# Substitutions in a minibinder against ribosomal protein bS6

A phenylalanine sat on a strand of the target, small ribosomal subunit protein bS6, amid nonpolar side chains bordered by charged ones. A 93-residue minibinder faced this surface with its third and fourth helices.

Target sequence: MDTYEVILAFQPELDEEIRKATLEKLESIISDGKGKIEDLNQLGMRKFAYEVKKAKEGFFVLASFQTEPSQISRIREFLNSDEVIVRAMLTKQRIPAKGEKDGQSEQSAVDRTSHQGT

Starting binder: GYRRRFERLLRELRRAKDNGDYRRAAEVLKELIAAFREAQKDPGYRDLVFEFAAQARRVARAVRNANPSEEIDDILHAIVEILLGVEDELRAQ

The predicted pose of the binder on its target:
């Protein structure tokens, strides 16, 4: 199980019930893969820095969740195919420590982390 | 360089959050945002900006959960826009 973070932006004039249903679909896909949403923050209507799919704003939701790496392609496919999500960004979180607020830690993990694909 | 500055600011941010000094945390987040915006103008730093902005977002979410305000929501959105913009630039090139 790894922790992932997602930024979601929904169509600006989307019915709240449809947005909730879409979030419930995402949660269901994650749960079906034995994962769990850890936290979800509704940031609300915000303007994009530039137009996205002809929208100048969207309803932003931030979430963190755990899932098996093997489930990520299914989750990404959902995020890309759902028509009410105008922008999504999925990233893997490096989990610094389970007791972050007090651990003594586990400090070496992030020191020279850079996103080098090769 | 930018890595050292980001590391210092992020340590200050985490310390402020851990101490419950949410006013100081917001100020450090604003410094980070300014530094990210400066650094992302250089394509060679976009991966670095993405790495540290993702960490700053996590702390900003923790601050928001503990001490909600319009200021922290604005800060969090600014970080989100940095992340989205940097990802778009990385994909375009």
């Amino acid at each position: 199980m790894d922790t992932y973070e997602v930024i979601l932006a929904f169509q600006p004039e989307l019915d709240e019930e449809i947005r909730k249903a879409t979030l419930e679909k995402l949660e269901s896909i994650i749960s079906d893969g034995k994962g769990k949403i850890e936290d979800l923050n509704q940031l609300g209507m915000r303007k994009f820095a530039y137009e996205v799919k002809k929208a100048k704003e969207g309803f932003f939701v931030l979430a963190s969740f755990q899932t098996e790496p093997s489930q990520i392609s299914r989750i990404r496919e959902f995020l890309n195919s759902d028509e009410v999500i105008v922008r999504a960004m999925l990233t893997k979180q490096r989990i610094p420590a389970k007791g972050e607020k007090d651990g003594q830690s586990e400090q070496s993990a992030v020191d020279r982390t850079s996103h080098q694909g090769t | 360089g930018y890595r050292r500055r980001f590391e210092r600011l992020l340590r200050e941010l985490r310390r402020a959050k851990d101490n419950g000094d949410y006013r100081r945390a917001a100020e450090v987040l604003k410094e980070l945002i300014a530094a990210f915006r400066e650094a992302q103008k250089d394509p060679g730093y976009r991966d670095l900006v993405f790495e540290f902005a993702a960490q700053a977002r996590r702390v900003a979410r923790a601050v928001r959960n503990a001490n909600p305000s319009e200021e922290i929501d604005d800060i969090l959105h600014a970080i989100v826009e940095i992340l989205l913009g940097v990802e778009d630039e990385l994909r375009a090139q």

All structures and binding effects described here were computed, not measured.

In the starting model, binder helix 4 laid L76, V80, L83 and L84 across a patch formed by target I7, L43, F60, L62 and M89. Helix 3 supplied mostly polar contacts, to target E5, D39 and N41 among others. Each design was made from the best one so far, called the parent, and compared with it.

## L84→F

Next to the parent, the L84→F variant was predicted to bind the target better. The leucine on helix 4 had rested against target I7, R87 and M89. Phenylalanine kept those partners and reached target F60, while its backbone formed a hydrogen bond to target R87. The broad ring probably covered this nonpolar patch more fully. This design became the parent.

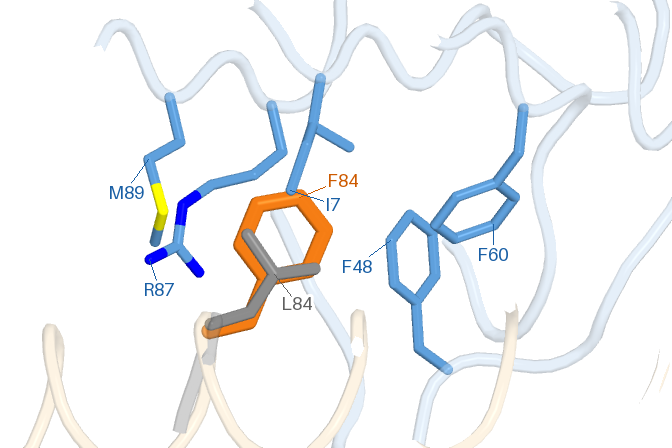
L84→F, with the old side chain in gray, the new one in orange, and target I7, F48, F60, R87 and M89 in blue. These views use one predicted model apiece and draw its polar contacts as dashes; only those that persist from model to model count as bonds in the text.

## L76→M

With L76→M, predicted binding moved sharply downward. Leucine on helix 4 had packed against target L43, whereas methionine only grazed target L43 and L62. Binder R64 gained contact with target N41, but binder R61 lost its hydrogen bond to that residue and its packing on target L62 and A63. The longer side chain may have fitted poorly enough to unsettle helix 3. Leucine was retained.

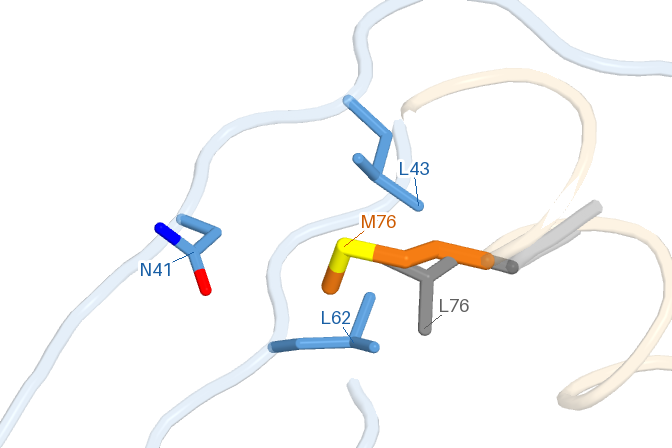
L76→M beside target N41, L43 and L62.

## E81→Y

E81→Y seemed to diminish predicted affinity greatly. The glutamate on helix 4 had lain against target F48 and hydrogen-bonded to the backbone of target A49. Tyrosine instead packed on A49 and Y50 of that target loop. Binder H77 gained contact with target K47, and binder R91 came close to target R87. Leaving the phenylalanine and bringing like charges together could both have been costly. The substitution was dropped.

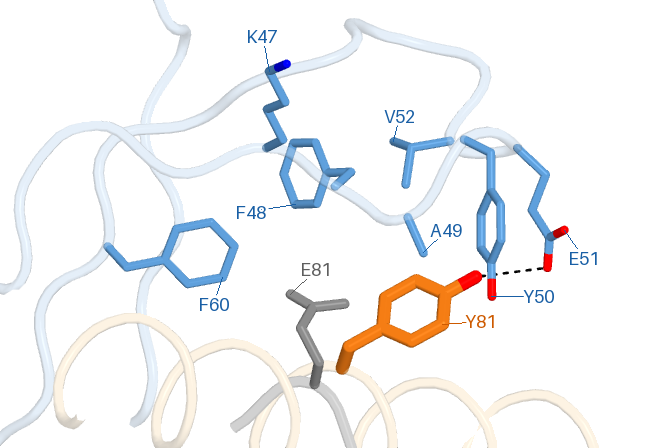
E81→Y with target K47, F48, A49, Y50 and F60.

## H77→Y

The computed effect of H77→Y on binding was detrimental. Histidine on helix 4 had contacted target R46 and F60 and hydrogen-bonded to the backbone of target K47. Tyrosine preserved these interactions, adding packing on target K47 and F48 and a hydrogen bond to the latter's backbone. Binder D73 lost touch with target L43, but the contacts did not clearly explain the decline. Histidine stayed.

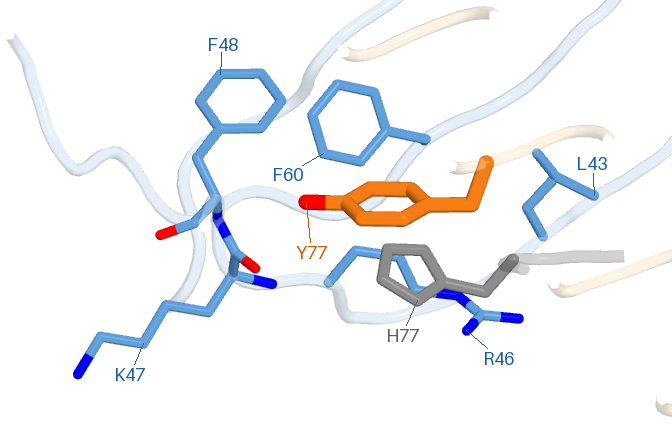
H77→Y among target L43, R46, K47, F48 and F60.

## E81→M

Compared with the parent, the E81→M variant bound better in the prediction. Methionine gave up glutamate's hydrogen bond to the target A49 backbone, held on to target F48 and added packing against target A49 and F60. Binder V80 lost contact with target L62. Unlike tyrosine, this flexible nonpolar chain apparently could settle against both target phenylalanines. The substitution was carried forward with L84→F.

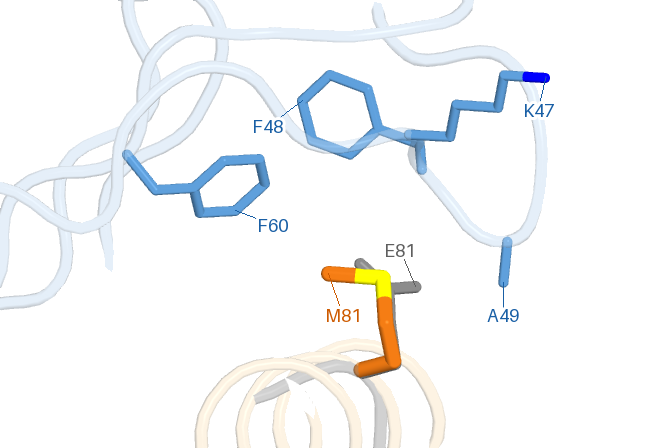
E81→M near target K47, F48, A49 and F60, with the old binder laid onto the new pose.

## F50→Y

For F50→Y, the direction of modelled binding was downward. Binder F50, on helix 3, had covered target M89 and T91, while tyrosine kept only the methionine contact. The added hydroxyl may have required a ring position less suited to this strand. The parent was kept.

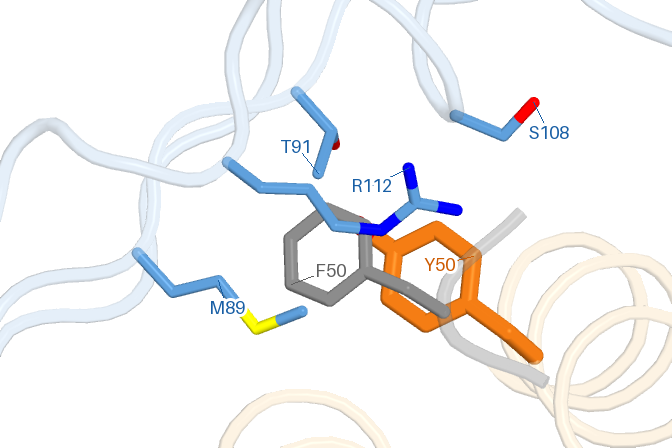
Binder F50→Y with target M89, T91, S108 and R112.

## Q55→Y/R64→V

Q55→Y/R64→V appeared to reduce computed affinity severely. On the parent's helix 3, Q55 had only brushed target R94, while R64 hydrogen-bonded to the backbone of target Q42. The variant could not be placed reliably on the target, so its contacts were unknown. A valine side chain cannot make that hydrogen bond, which offered one plausible cause, but neither substitution was tested alone. Both were discarded.

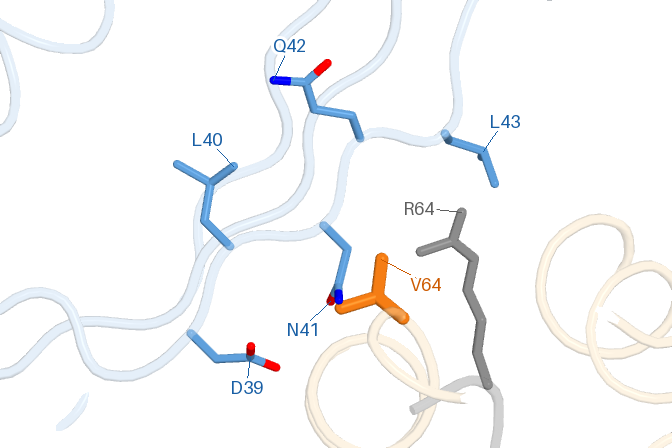
R64→V near target D39, N41, Q42 and L43, with the variant laid onto the earlier design's pose.

## A54→D

The predicted effect of A54→D on binding was roughly neutral. Alanine on helix 3 had scarcely reached target E5, and aspartate instead packed against target T91 and hydrogen-bonded to it. The cost of drawing a carboxylate partly out of water may have offset the new bond. The substitution was not carried forward.

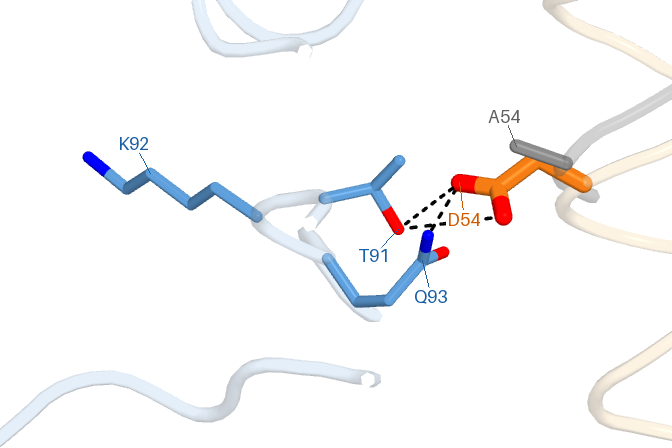
A54→D beside target T91, K92 and Q93.

## L83→P

Next to the parent, the L83→P variant was expected to bind far worse. Proline still touched target M89, as leucine had, but the binder shifted. Binder F50 came away from target M89 and T91, and binder R57 from target L62, although binder R61 gained a hydrogen bond to target S64. Proline lacks a backbone amide hydrogen and probably distorted helix 4, with effects reaching helix 3. Leucine remained.

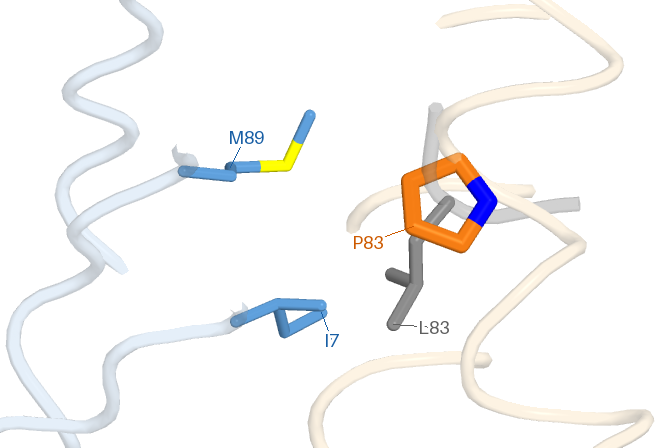
L83→P with target I7 and M89.

## E51→F/R64→K

Under E51→F/R64→K, predicted binding fell steeply. On helix 3, E51 had contacted target Q107 and R64 had bonded to the target Q42 backbone, but neither replacement found a lasting partner. The pose changed, separating binder F50 from target T91 and binder H77 from target F60, and breaking the bond from binder R61 to the target L62 backbone. Both designs lacking R64 had now fared badly, which suggested a role for the arginine without isolating it. Neither substitution was kept.

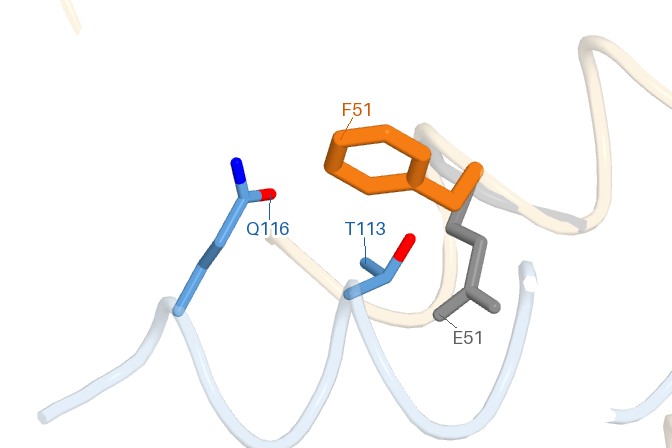
E51→F with target T113 and Q116, the old binder laid onto the new pose.

## R57→K/G85→A

R57→K/G85→A seemed to enhance modelled affinity. On helix 3, lysine preserved arginine's salt bridge to target E5 and its contact with target I7, but not its packing on target E5 and L62 or its hydrogen bond to target T91. The binder moved, and its R58 lost a salt bridge to target E5. On helix 4, alanine only skimmed target Y50, as glycine had.

These contacts did not account for the gain. Alanine may have steadied the helix, or lysine may have allowed a better seating, but the two could not be separated. Both entered the parent.

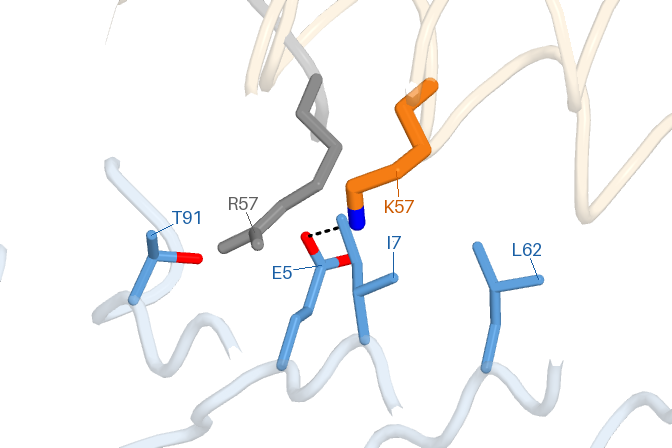
R57→K among target E5, I7, L62 and T91.

## E87→M

The effect of E87→M on predicted binding was strongly detrimental. Binder E87, on helix 4, had formed a salt bridge with target R87 and leaned on target M89. The methionine variant yielded no dependable bound arrangement. Losing the charge pair at the rim of the nonpolar patch was a likely cause. Glutamate was retained.

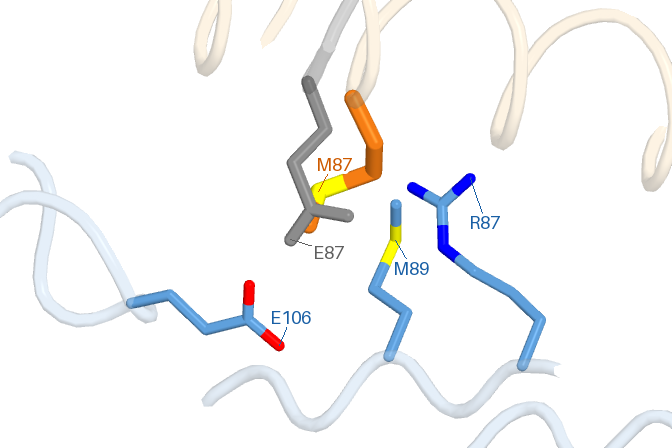
E87→M near target R87, M89 and E106, with the variant laid onto the earlier design's pose.

## F84→M

Set against the parent, the F84→M variant was computed to bind worse. In this parent, the ring on helix 4 spanned target I7, F48, F60, R87 and M89. Methionine held only target F48 and R87, although binder V80 regained target L62. Like the original leucine, it seemed unable to cover as much of the patch as the flat ring. Phenylalanine stayed.

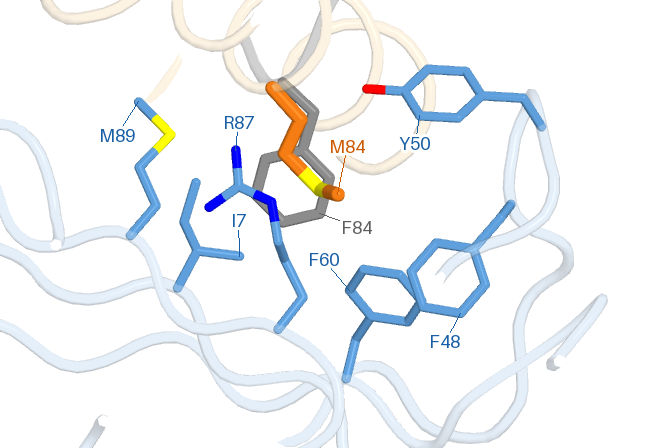
F84→M with target I7, F48, Y50, F60, R87 and M89.

## R58→N

With R58→N, predicted binding showed no clear movement either way. Arginine on helix 3 had rested on target Q93, whereas asparagine made only glancing contact with target E5 and Q93 in a shifted pose. With its salt bridge already absent in the parent, the arginine probably contributed little. The parent was left unchanged.

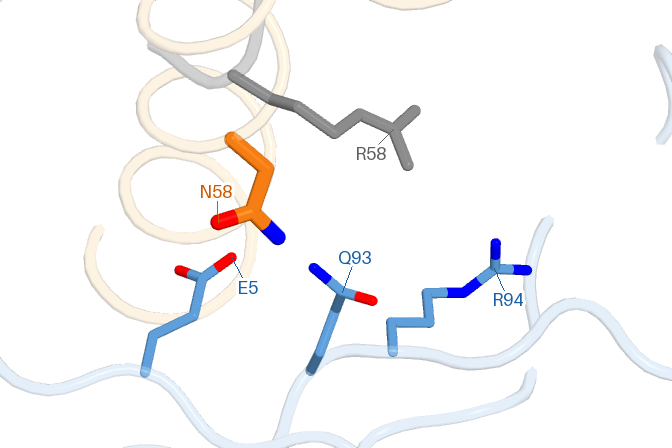
R58→N beside target E5, Q93 and R94.

## L76→F

L76→F appeared to weaken predicted affinity drastically. The ring on helix 4 kept leucine's contact with target L43 and added target L62, but the binder was displaced. Binder R61 formed a salt bridge with target E5 while losing its hydrogen bonds to target N41 and the L62 backbone, along with its packing on target A63. Methionine here had also disturbed R61, suggesting that leucine's shape let that arginine stay seated. The substitution was dropped.

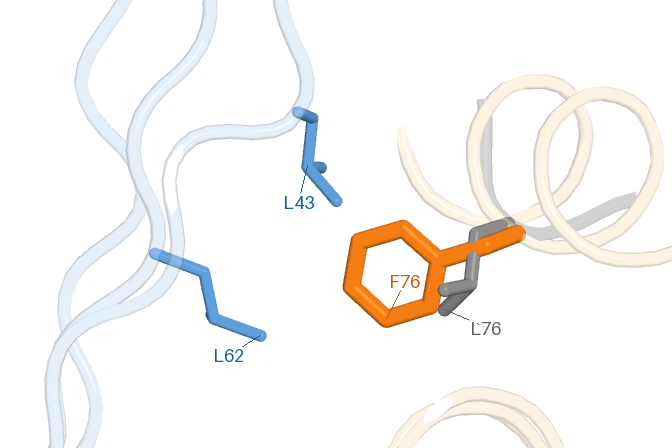
L76→F with target L43 and L62, the old binder laid onto the new pose.

## F84→Y

The modelled effect of F84→Y on binding was highly unfavorable. Tyrosine on helix 4 touched the same target residues as phenylalanine and made a backbone hydrogen bond to target R87, while binder R58 gained contact with target E5. Nothing in these contacts explained the drop. One possibility was that the hydroxyl lay in nonpolar surroundings without a partner. The parent was retained.

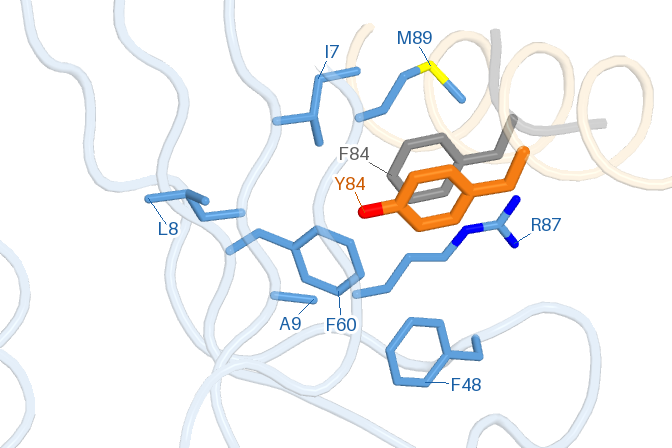
F84→Y among target I7, A9, F48, F60, R87 and M89.

## Final design: R57→K/E81→M/L84→F/G85→A

The best design carried these four substitutions. It was predicted to bind far better than the starting binder, and its interface was modelled with confidence.

Final sequence: GYRRRFERLLRELRRAKDNGDYRRAAEVLKELIAAFREAQKDPGYRDLVFEFAAQAKRVARAVRNANPSEEIDDILHAIVMILFAVEDELRAQ

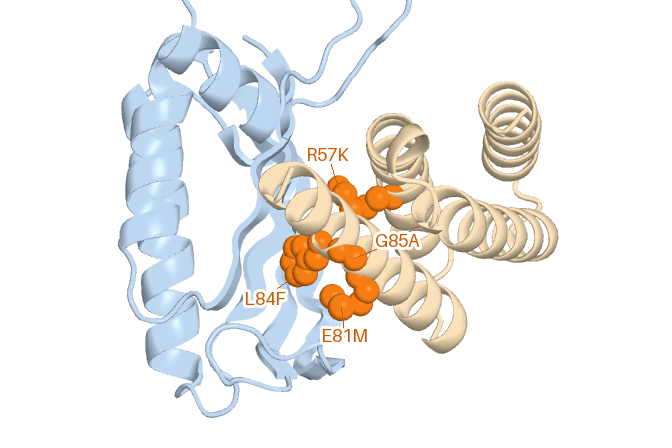
The final complex, with the target in pale blue, the binder in pale orange and the side chains that differ from the start as orange spheres.

## What the predictions favored

At the center, the predictions favored nonpolar side chains of particular shapes on binder helix 4. Phenylalanine at 84, over target I7, F48, F60 and M89, outperformed leucine, methionine and tyrosine. Methionine at 81 suited target F48 and F60, and leucine at 76 suited target L43. Binder V80, never varied, completed this surface with L83 and, from helix 3, F50.

Around the rim, the favored design paired binder E87 and D88 with target R87, binder H77 with the target K47 backbone, and binder K57 with target E5. The benefit of K57 was seen only together with binder A85. Binder R61, R64 and N65 supplied polar contacts along the target strand from D39 to Q42, though none was tested alone. Binder positions 54 and 58 each tolerated the one change tried.

The predictions disfavored tyrosine at binder positions 50, 77, 81 and 84, proline at 83, and methionine in place of the acid at 87. They also disfavored longer or bulkier residues at binder position 76, where both replacements cost R61 some of its partners. Added contacts alone were a poor guide, and the predictions favored close nonpolar packing that left the main polar contacts around it in place.